Target, Peptidase M15A C-terminal domain-containing protein from bacteria: MPKRRITEHFTMDELVFSQTALRLGIDNTPTAETQRNLVLLARFLEDVRALLGDSPLVISSGYRSPALNQRIGGSLNSAHMSGLAADFTVPAAGTVLQVCRVIERSGLGFEQLIHEFGGWVHLAIPPAGRAASRRVNSIFAGTGYMAGIRPKPTPIE

Starting nanobody, numbered sequentially along the chain: QVQLQESGGGLVQPGGSLRLSCAASGFTVDDYHLGWFRQAPGKEREFVAASLAGVPLKNYADSVKGRFTISTDNAKNTVYLQMNSLNSGDTAVYYCAAVKYPRGPLTRPEQYDYWGQGTQVTVSS

A model of the two together, with the target as the first chain:
């Protein structure tokens, strides 16, 4: 069946899909309110895609139901549970670090931008009608959240 | 004060090449997203190419991919547009533009804060 697009380049399916949810039999169906948030998120991700030269975003995580979020150890306040965050890479544009820095050095109205583990960009938007906070952090194994976009620490061998 | 000044335009035969230059002052070109746009008579200003600060990505309009190359020279604080295999559809006034904190796509002229005065490129048939 053709995937239902909610914006020019994003589908609801790719923002809701979770291999972990399928494997574990967890219902990852968003509510109507969360689906409205996912439309706003998709529109924002279109702006990110366009900023990065129309480079495709490879989404690894979007909406997470409370049950899914708990099983993967996510934060109790995760914006993923409200359909307001996505984890992605943009391989055609650059490294995760470089992509984070381009987004940080933009005027885009994100709520939160995190360089996570050297492996992906975490980007959250504010709820409808709320001003964007533009919080910027990095997190790596053993570091906790650190202010700013930072390179992954070099391992000591 | 930020200023951009294009040069290098002129008359060229189909299939020929030109290199446009855009000298910048009041800012460092490696700190800004840089774009080239063009406008033919009676048409809207159209995106040609962009160089994104902080990543190696260069973005090109479909009509110029493979023929045009955007580049920068930080020592001269200058952005270039190398134009090869020119055809009559490339005839236009070419503008360079810059923005530090874009709010949307770099293909849109309204995203850019600073503009040069333009340089004419004419491809004779």
């Amino acid at each position: 069946m053709p995937k239902r697009r909610i914006t020019e380049h994003f589908t609801m399916d790719e923002l809701v899909f979770s291999q972990t949810a399928l494997r574990l039999g967890i219902d990852n169906t968003p509510t109507a309110e969360t689906q409205r948030n996912l439309v706003l998120l998709a529109r924002f991700l279109e702006d990110v895609r366009a900023l990065l030269g129309d480079s495709p975003l490879v989404i690894s995580s979007g909406y997470r139901s409370p049950a899914l979020n708990q099983r993967i150890g996510g934060s109790l306040n995760s914006a993923h549970m409200s359909g307001l965050a996505a984890d992605f890479t943009v391989p055609a544009a650059g490294t995760v670090l470089q992509v984070c820095r381009v987004i940080e050095r933009s005027g885009l109205g994100f709520e939160q931008l995190i360089h996570e583990f050297g492996g992906w960009v975490h980007l959250a938007i504010p709820p409808a009608g709320r001003a964007a906070s533009r919080r910027v952090n990095s997190i790596f194994a053993g570091t906790g959240y650190m202010a700013g976009i930072r390179p992954k620490p070099t391992p000591i061998e | 004060q930020v200023q951009l000044q294009e040069s290098g335009g002129g008359l060229v035969q189909p299939g020929g090449s030109l290199r446009l230059s855009c000298a910048a002052s009041g800012f460092t070109v490696d700190d800004y997203h840089l774009g080239w746009f063009r406008q033919a008579p009676g048409k809207e200003r159209e995106f040609v190419a962009a160089s994104l600060a902080g990543v190696p990505l260069k973005n090109y309009a479909d009509s110029v991919k493979g023929r045009f190359t955007i580049s920068t020279d930080n020592a001269k604080n200058t952005v270039y547009l190398q134009m090869n295999s020119l055809n009559s559809g490339d005839t236009a006034v070419y503008y360079c533009a810059a923005v530090k904190y874009p709010r949307g796509p770099l293909t849109r002229p309204e995203q850019y804060d600073y503009w040069g005065q333009g340089t004419q490129v004419t491809v004779s048939s």

Every structure and binding outcome here comes from computation, not experiment.

## Variant 1: position 101

The first mutation puts isoleucine in place of Tyr101, a CDR3 residue lying against the target's Arg105 and Ser106. The variant is predicted to bind better and becomes the current lead. Isoleucine keeps the same partners, so the contacts alone don't explain the gain; a compact aliphatic group may simply fit more comfortably than a ring.

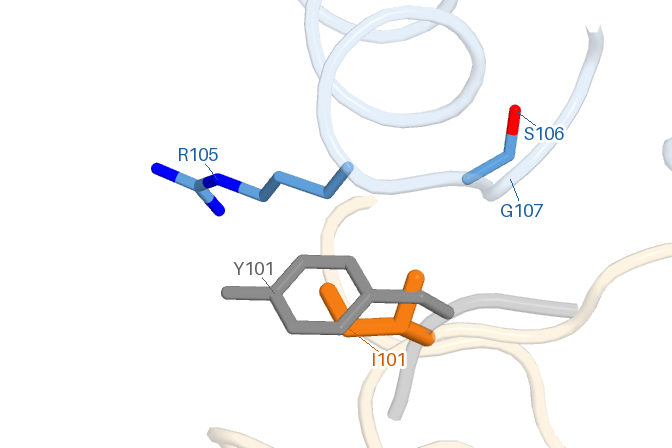
Isoleucine (orange) in place of the binder's Tyr101 (gray), with the target's Arg105, Ser106 and Gly107 in blue. Here and below, any dashes link polar atoms that lie close in one sampled model; the text follows the consensus of the predictions, so the two can differ.

## Variant 2: positions 56 and 102

Arginine goes in place of Pro56 in CDR2, and threonine in place of Pro102 in CDR3. Pro56 grazes the target's Ala93, Gly94 and Gln98, while Pro102 rests on its Leu51 and hydrogen bonds to its Gly107, backbone to backbone. With this pair, predicted binding is severely impaired. No reliable docked arrangement emerges. Losing either proline could relax a loop, but we can't apportion the blame.

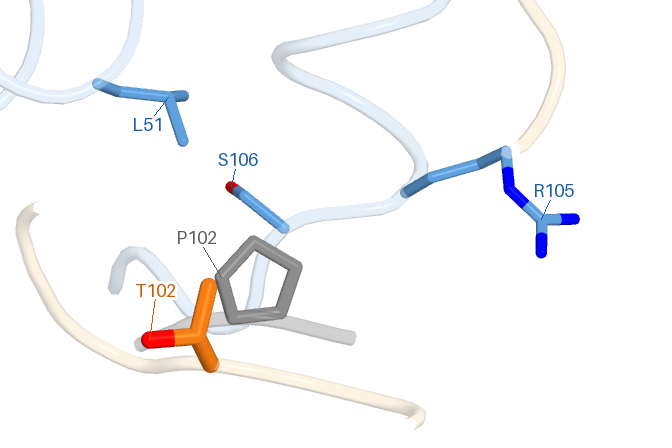
Threonine in place of Pro102, beside the target's Leu51, Arg105 and Ser106.

## Variant 3: position 101

Here we have arginine in place of Ile101, which contacts the target's Arg105 and Ser106. The modelled hold on the target loosens, so isoleucine stays. Arginine reaches the same residues but brings its positive charge near the target's Arg134, and repulsion is the likely cost.

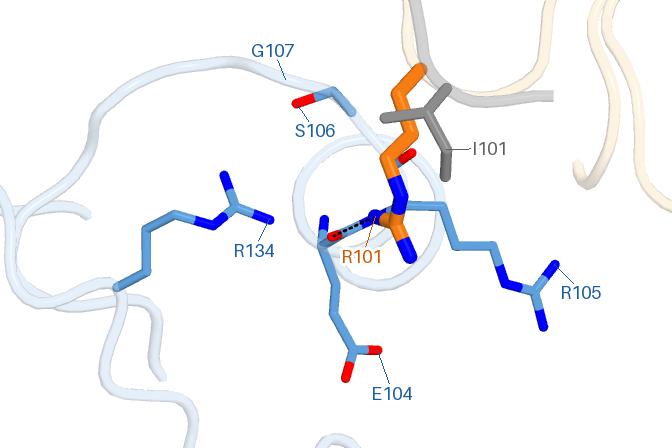
Arginine in place of Ile101, with the target's Arg105, Ser106 and Arg134.

## Variant 4: position 105

Next is glycine in place of the binder's Pro105, a CDR3 residue sitting on the target's Ala50. The computed interface improves, and this becomes the current lead. Glycine only brushes the target's Ala50 and Leu51, so extra packing is hardly the explanation. More plausibly, the loop settles better without the constraint of the proline ring.

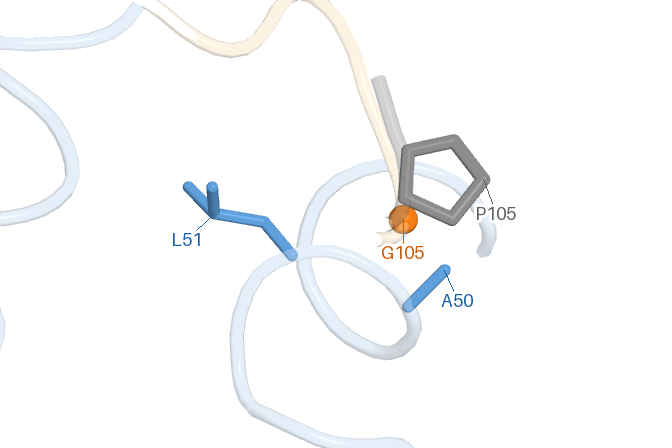
Glycine in place of the binder's Pro105, near the target's Ala50 and Leu51.

## Variant 5: position 103

This variant has threonine in place of Arg103, which in CDR3 makes only glancing contact with the target's Gly107 and Leu108. Predicted binding is essentially unchanged, and the current lead keeps its arginine. Threonine settles against Gly107 to no evident benefit, suggesting that neither length nor charge matters much here.

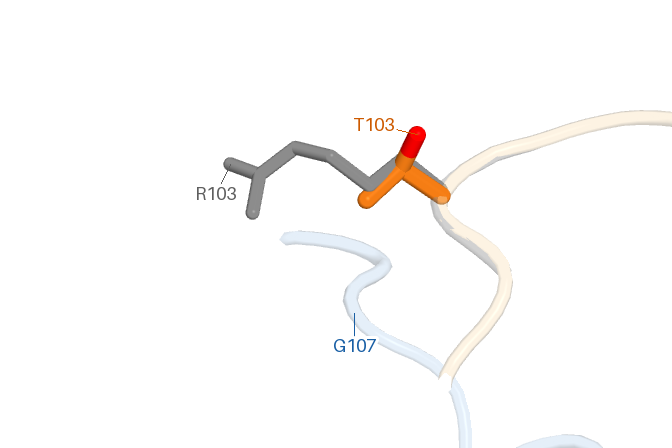
Threonine in place of Arg103, next to the target's Gly107.

## Variant 6: position 54

In CDR2, we have leucine in place of Gly54, which just skims the target's Gln98. The grip is predicted to tighten, making this the current lead. Leucine lies across the target's Arg101, Val102 and Arg105, probably covering the valine and the aliphatic stems of the arginines, a surface glycine cannot reach. In CDR1, the binder's Asp31 also gains a salt bridge and a backbone hydrogen bond with Arg105, which may contribute.

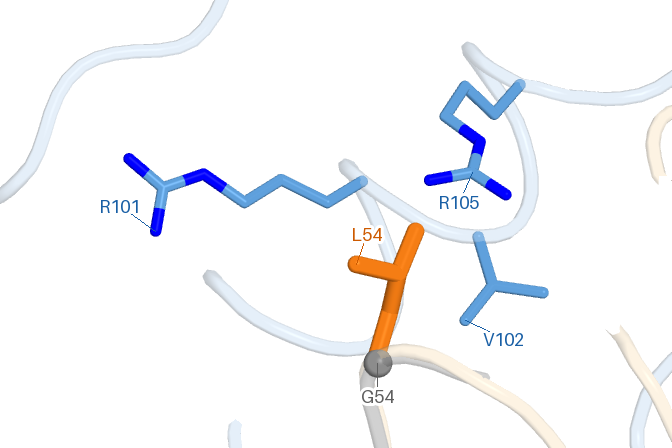
Leucine in place of Gly54, with the target's Arg101, Val102 and Arg105.

## Variant 7: position 56

Now glutamine goes in place of Pro56, which lightly touches the target's Ala93, Gly94 and Gln98. The variant is predicted to bind far worse and is dropped. The model cannot dock it convincingly. Since the proline makes so little contact, I suspect its job is to shape CDR2 for its neighbours.

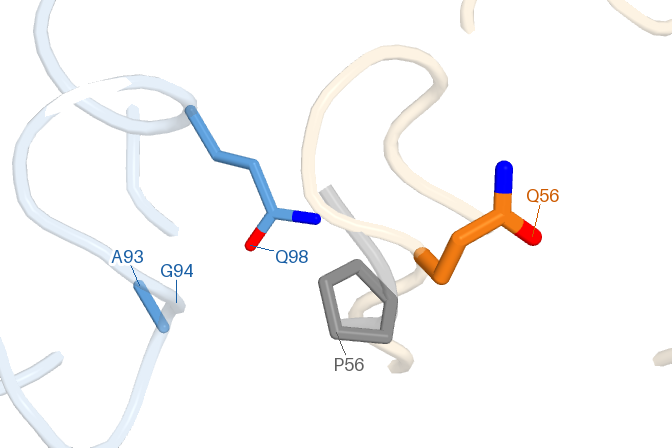
Glutamine in place of Pro56, laid onto the earlier design's pose, near the target's Ala93, Gly94 and Gln98.

## Variant 8: positions 101 and 106

This one combines arginine in place of Ile101 with valine in place of Leu106, both in CDR3. Ile101 now rests on the target's Ser106, and Leu106 grazes its Ala50 and Leu51. Computed binding is greatly impaired, and neither mutation is kept.

Arginine contacts the target's Arg105 and Ser106 and hydrogen bonds to the serine's backbone, but again approaches Arg134. Valine keeps leucine's faint contacts, and the binder's Arg103 moves onto the target's Gly107. Repulsion probably contributes, though valine's share can't be separated out.

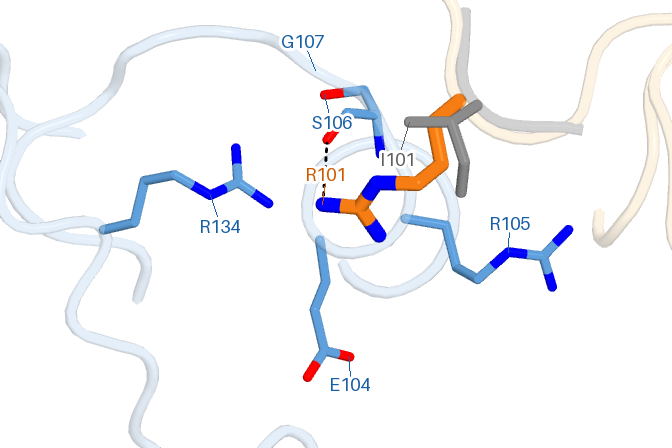
Arginine in place of Ile101, with the target's Arg105, Ser106, Gly107 and Arg134.

## Variant 9: position 57

The mutation is arginine in place of Leu57, a CDR2 residue packed against the target's Leu52 and Ala93. The predicted grip holds about steady, so the current lead stands. Arginine leaves that leucine, lies along the target's Gly53 and Ala93, and hydrogen bonds to Ser55 and the Gly53 backbone. The binder's Leu52 and Pro56 also pick up the target's Gly53 and Gly94, respectively. It looks like an even trade of hydrophobic burial for polar contact.

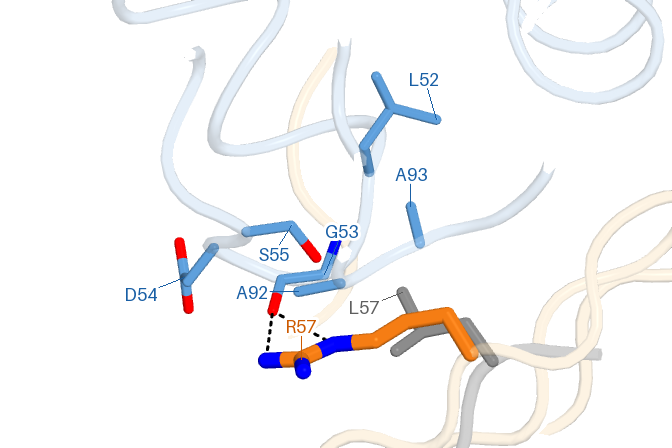
Arginine in place of Leu57, with the target's Leu52, Gly53, Ser55 and Ala93.

## Variant 10: position 52

Here alanine goes in place of the binder's Leu52, in CDR2, which meets the target's own Leu52. The interface is predicted to be far weaker, and leucine is retained. No dependable complex is found. A methyl group probably cannot fill the space, leaving a gap in a central hydrophobic contact.

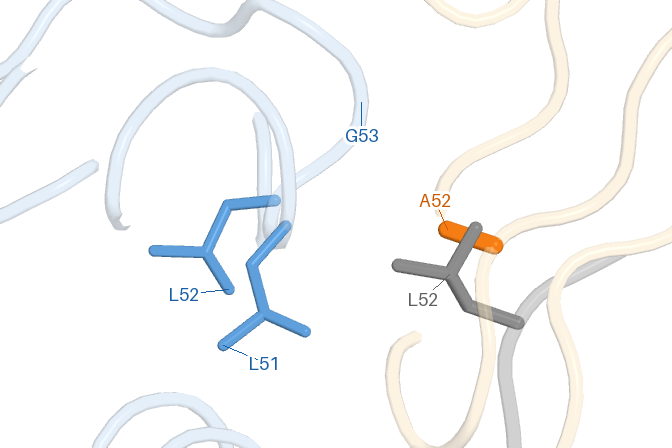
Alanine in place of the binder's Leu52, facing the target's Leu51, Leu52 and Gly53.

## Variant 11: positions 53 and 104

We have glutamate in place of Ala53 in CDR2 and leucine in place of Gly104 in CDR3. Ala53 skims the target's Val102 and Arg105, and Gly104 its Leu51 and Leu108. Modelled binding falls far below the current lead's, so both are discarded. The binder finds no convincing placement. Either larger side chain might crowd the interface, but the pair doesn't tell us which.

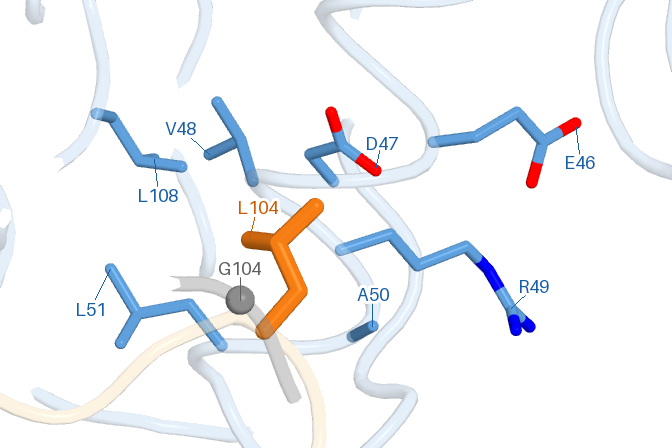
Leucine in place of Gly104, laid onto the earlier design's pose, with the target's Glu46 to Leu51 and Leu108.

## Variant 12: position 102

Next comes histidine in place of Pro102, which contacts the target's Leu51 and Ser106 and pairs with the Gly107 backbone. The predicted hold loosens sharply, and proline stays.

Histidine only brushes Leu51 and Ser106, and the bond to Gly107 disappears. The binder's Asp31 loses its backbone hydrogen bond with the target's Arg105, while Leu57 and Asn59 lose packing. New contacts from the binder's Pro56, Asn59 and Arg103 evidently don't compensate. Proline likely presets the backbone for pairing with Gly107.

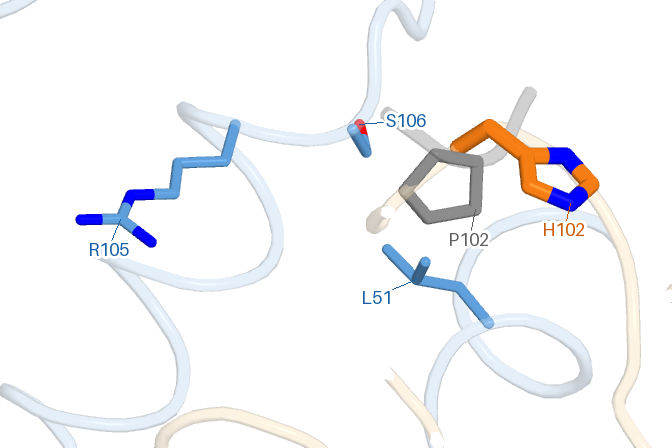
Histidine in place of Pro102, beside the target's Leu51, Arg105 and Ser106.

## Variant 13: position 105

This variant puts leucine in place of the binder's Gly105, which lightly touches the target's Ala50 and Leu51. It is predicted to bind much worse and is set aside. Leucine does pack against Ala50, and the binder's Val55 reaches the target's Ala93, but Asn59 slips off the target's Gly53. This much hydrophobic bulk may push the binder out of register.

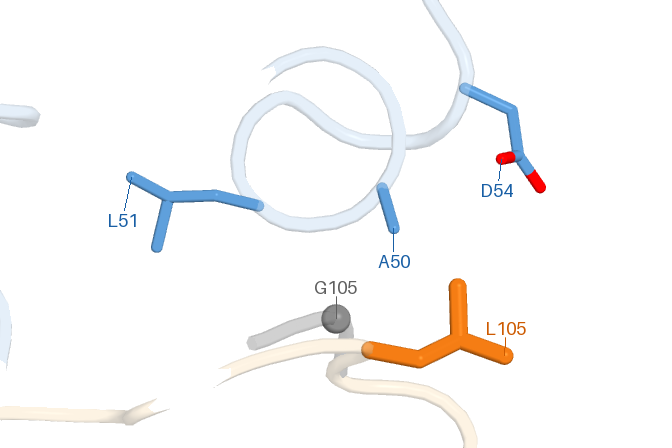
Leucine in place of the binder's Gly105, near the target's Ala50, Leu51 and Asp54.

## Variant 14: position 106

Now isoleucine goes in place of Leu106, at the fringe of the target's Ala50 and Leu51. Predicted binding is badly impaired, so leucine remains. Isoleucine shifts to the target's Gly53, the binder's Asn59 hydrogen bonds to that glycine's backbone, and Pro56 meets the target's Gly94. These gains don't explain the loss. Branching at the beta carbon, shared with the earlier valine, may disturb CDR3.

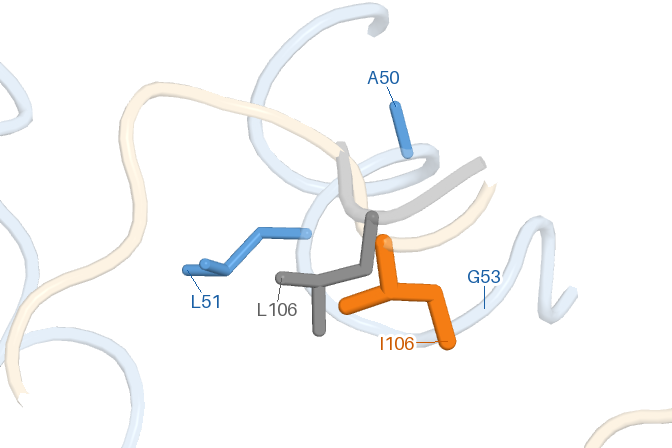
Isoleucine in place of Leu106, with the target's Ala50, Leu51 and Gly53.

## Variant 15: positions 57 and 111

Here arginine in place of Leu57 accompanies glutamate in place of Gln111. Leu57 rests on the target's Leu52 and Ala93, whereas Gln111, in CDR3, has no persistent contact. The grip is expected to tighten, and both mutations enter the current lead.

Arginine repeats its contacts with the target's Gly53, Ser55 and Ala93. The binder's Leu52, Val55 and Pro56 gain packing on the target's Gly53, Ala93 and Gly94, respectively. Arginine alone was neutral, so glutamate appears to tip the balance, at least in its company. It makes no lasting contact itself, so any effect is presumably indirect, through loop conformation or overall charge.

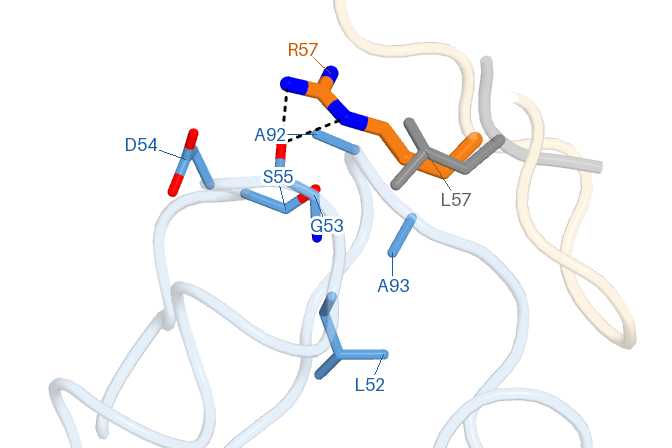
Arginine in place of Leu57, with the target's Gly53, Asp54, Ser55 and Ala93.

## Variant 16: position 105

The mutation is asparagine in place of the binder's Gly105, still just brushing the target's Ala50 and Leu51. Predicted binding is about the same, and glycine is kept. Asparagine packs on Ala50, while the binder's Asn59 loses its hydrogen bond to the target's Gly53 backbone. So a side chain can be accommodated here. Asparagine, like glycine, tolerates unusual backbone angles, which may distinguish both from proline and leucine.

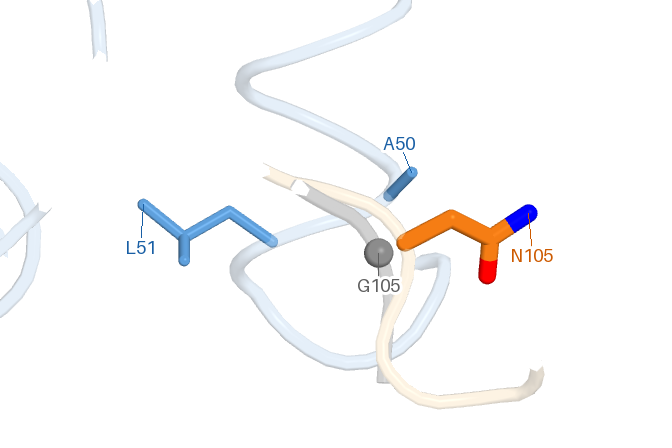
Asparagine in place of the binder's Gly105, near the target's Ala50 and Leu51.

## What the target wants

The best design is variant 15, which carries Leu54, Arg57, Ile101, Gly105 and Glu111. It has a confidently modelled interface and is predicted to bind far better than the starting nanobody.

Its sequence: QVQLQESGGGLVQPGGSLRLSCAASGFTVDDYHLGWFRQAPGKEREFVAASLALVPRKNYADSVKGRFTISTDNAKNTVYLQMNSLNSGDTAVYYCAAVKIPRGGLTRPEEYDYWGQGTQVTVSS

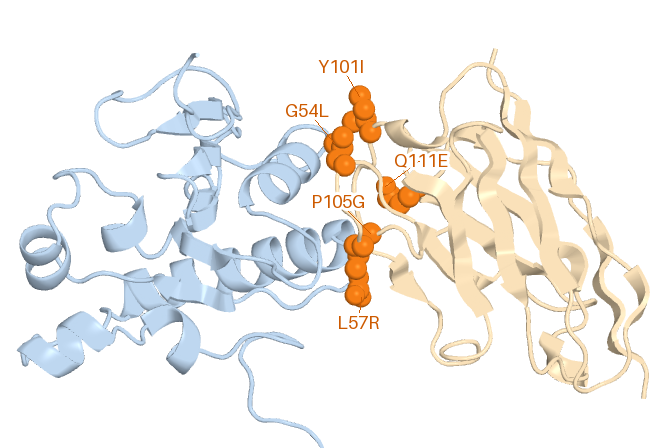
The final complex, with the target pale blue, the binder pale orange and the side chains that differ from the start as orange spheres.

The predictions favor a hydrophobic CDR2, with Leu52 against the target's Leu52, Leu54 across its Arg101, Val102 and Arg105, and Val55 on its Ala93, Gln98 and Val102. At the polar edge, the binder's Arg57 and Asn59 hydrogen bond to the target's Gly53 to Ser55 loop, although arginine comes out ahead only alongside Glu111. The target's Arg105 takes a salt bridge from Asp31 and also contacts the binder's Lys100, despite their like charges.

In CDR3, the predictions favor a compact, uncharged side chain at 101, proline at 102 to pair with the target's Gly107 backbone, and glycine or asparagine at 105. Position 103 accepts arginine or threonine.

They argue against shrinking the binder's Leu52, replacing Pro56 or Pro102, placing a positive charge at 101, or using leucine at 105 or beta branching at 106. Enlarging Ala53 and Gly104 together is also disfavored. Against this target, preserving the shape of the two loops seems to matter as much as adding contacts.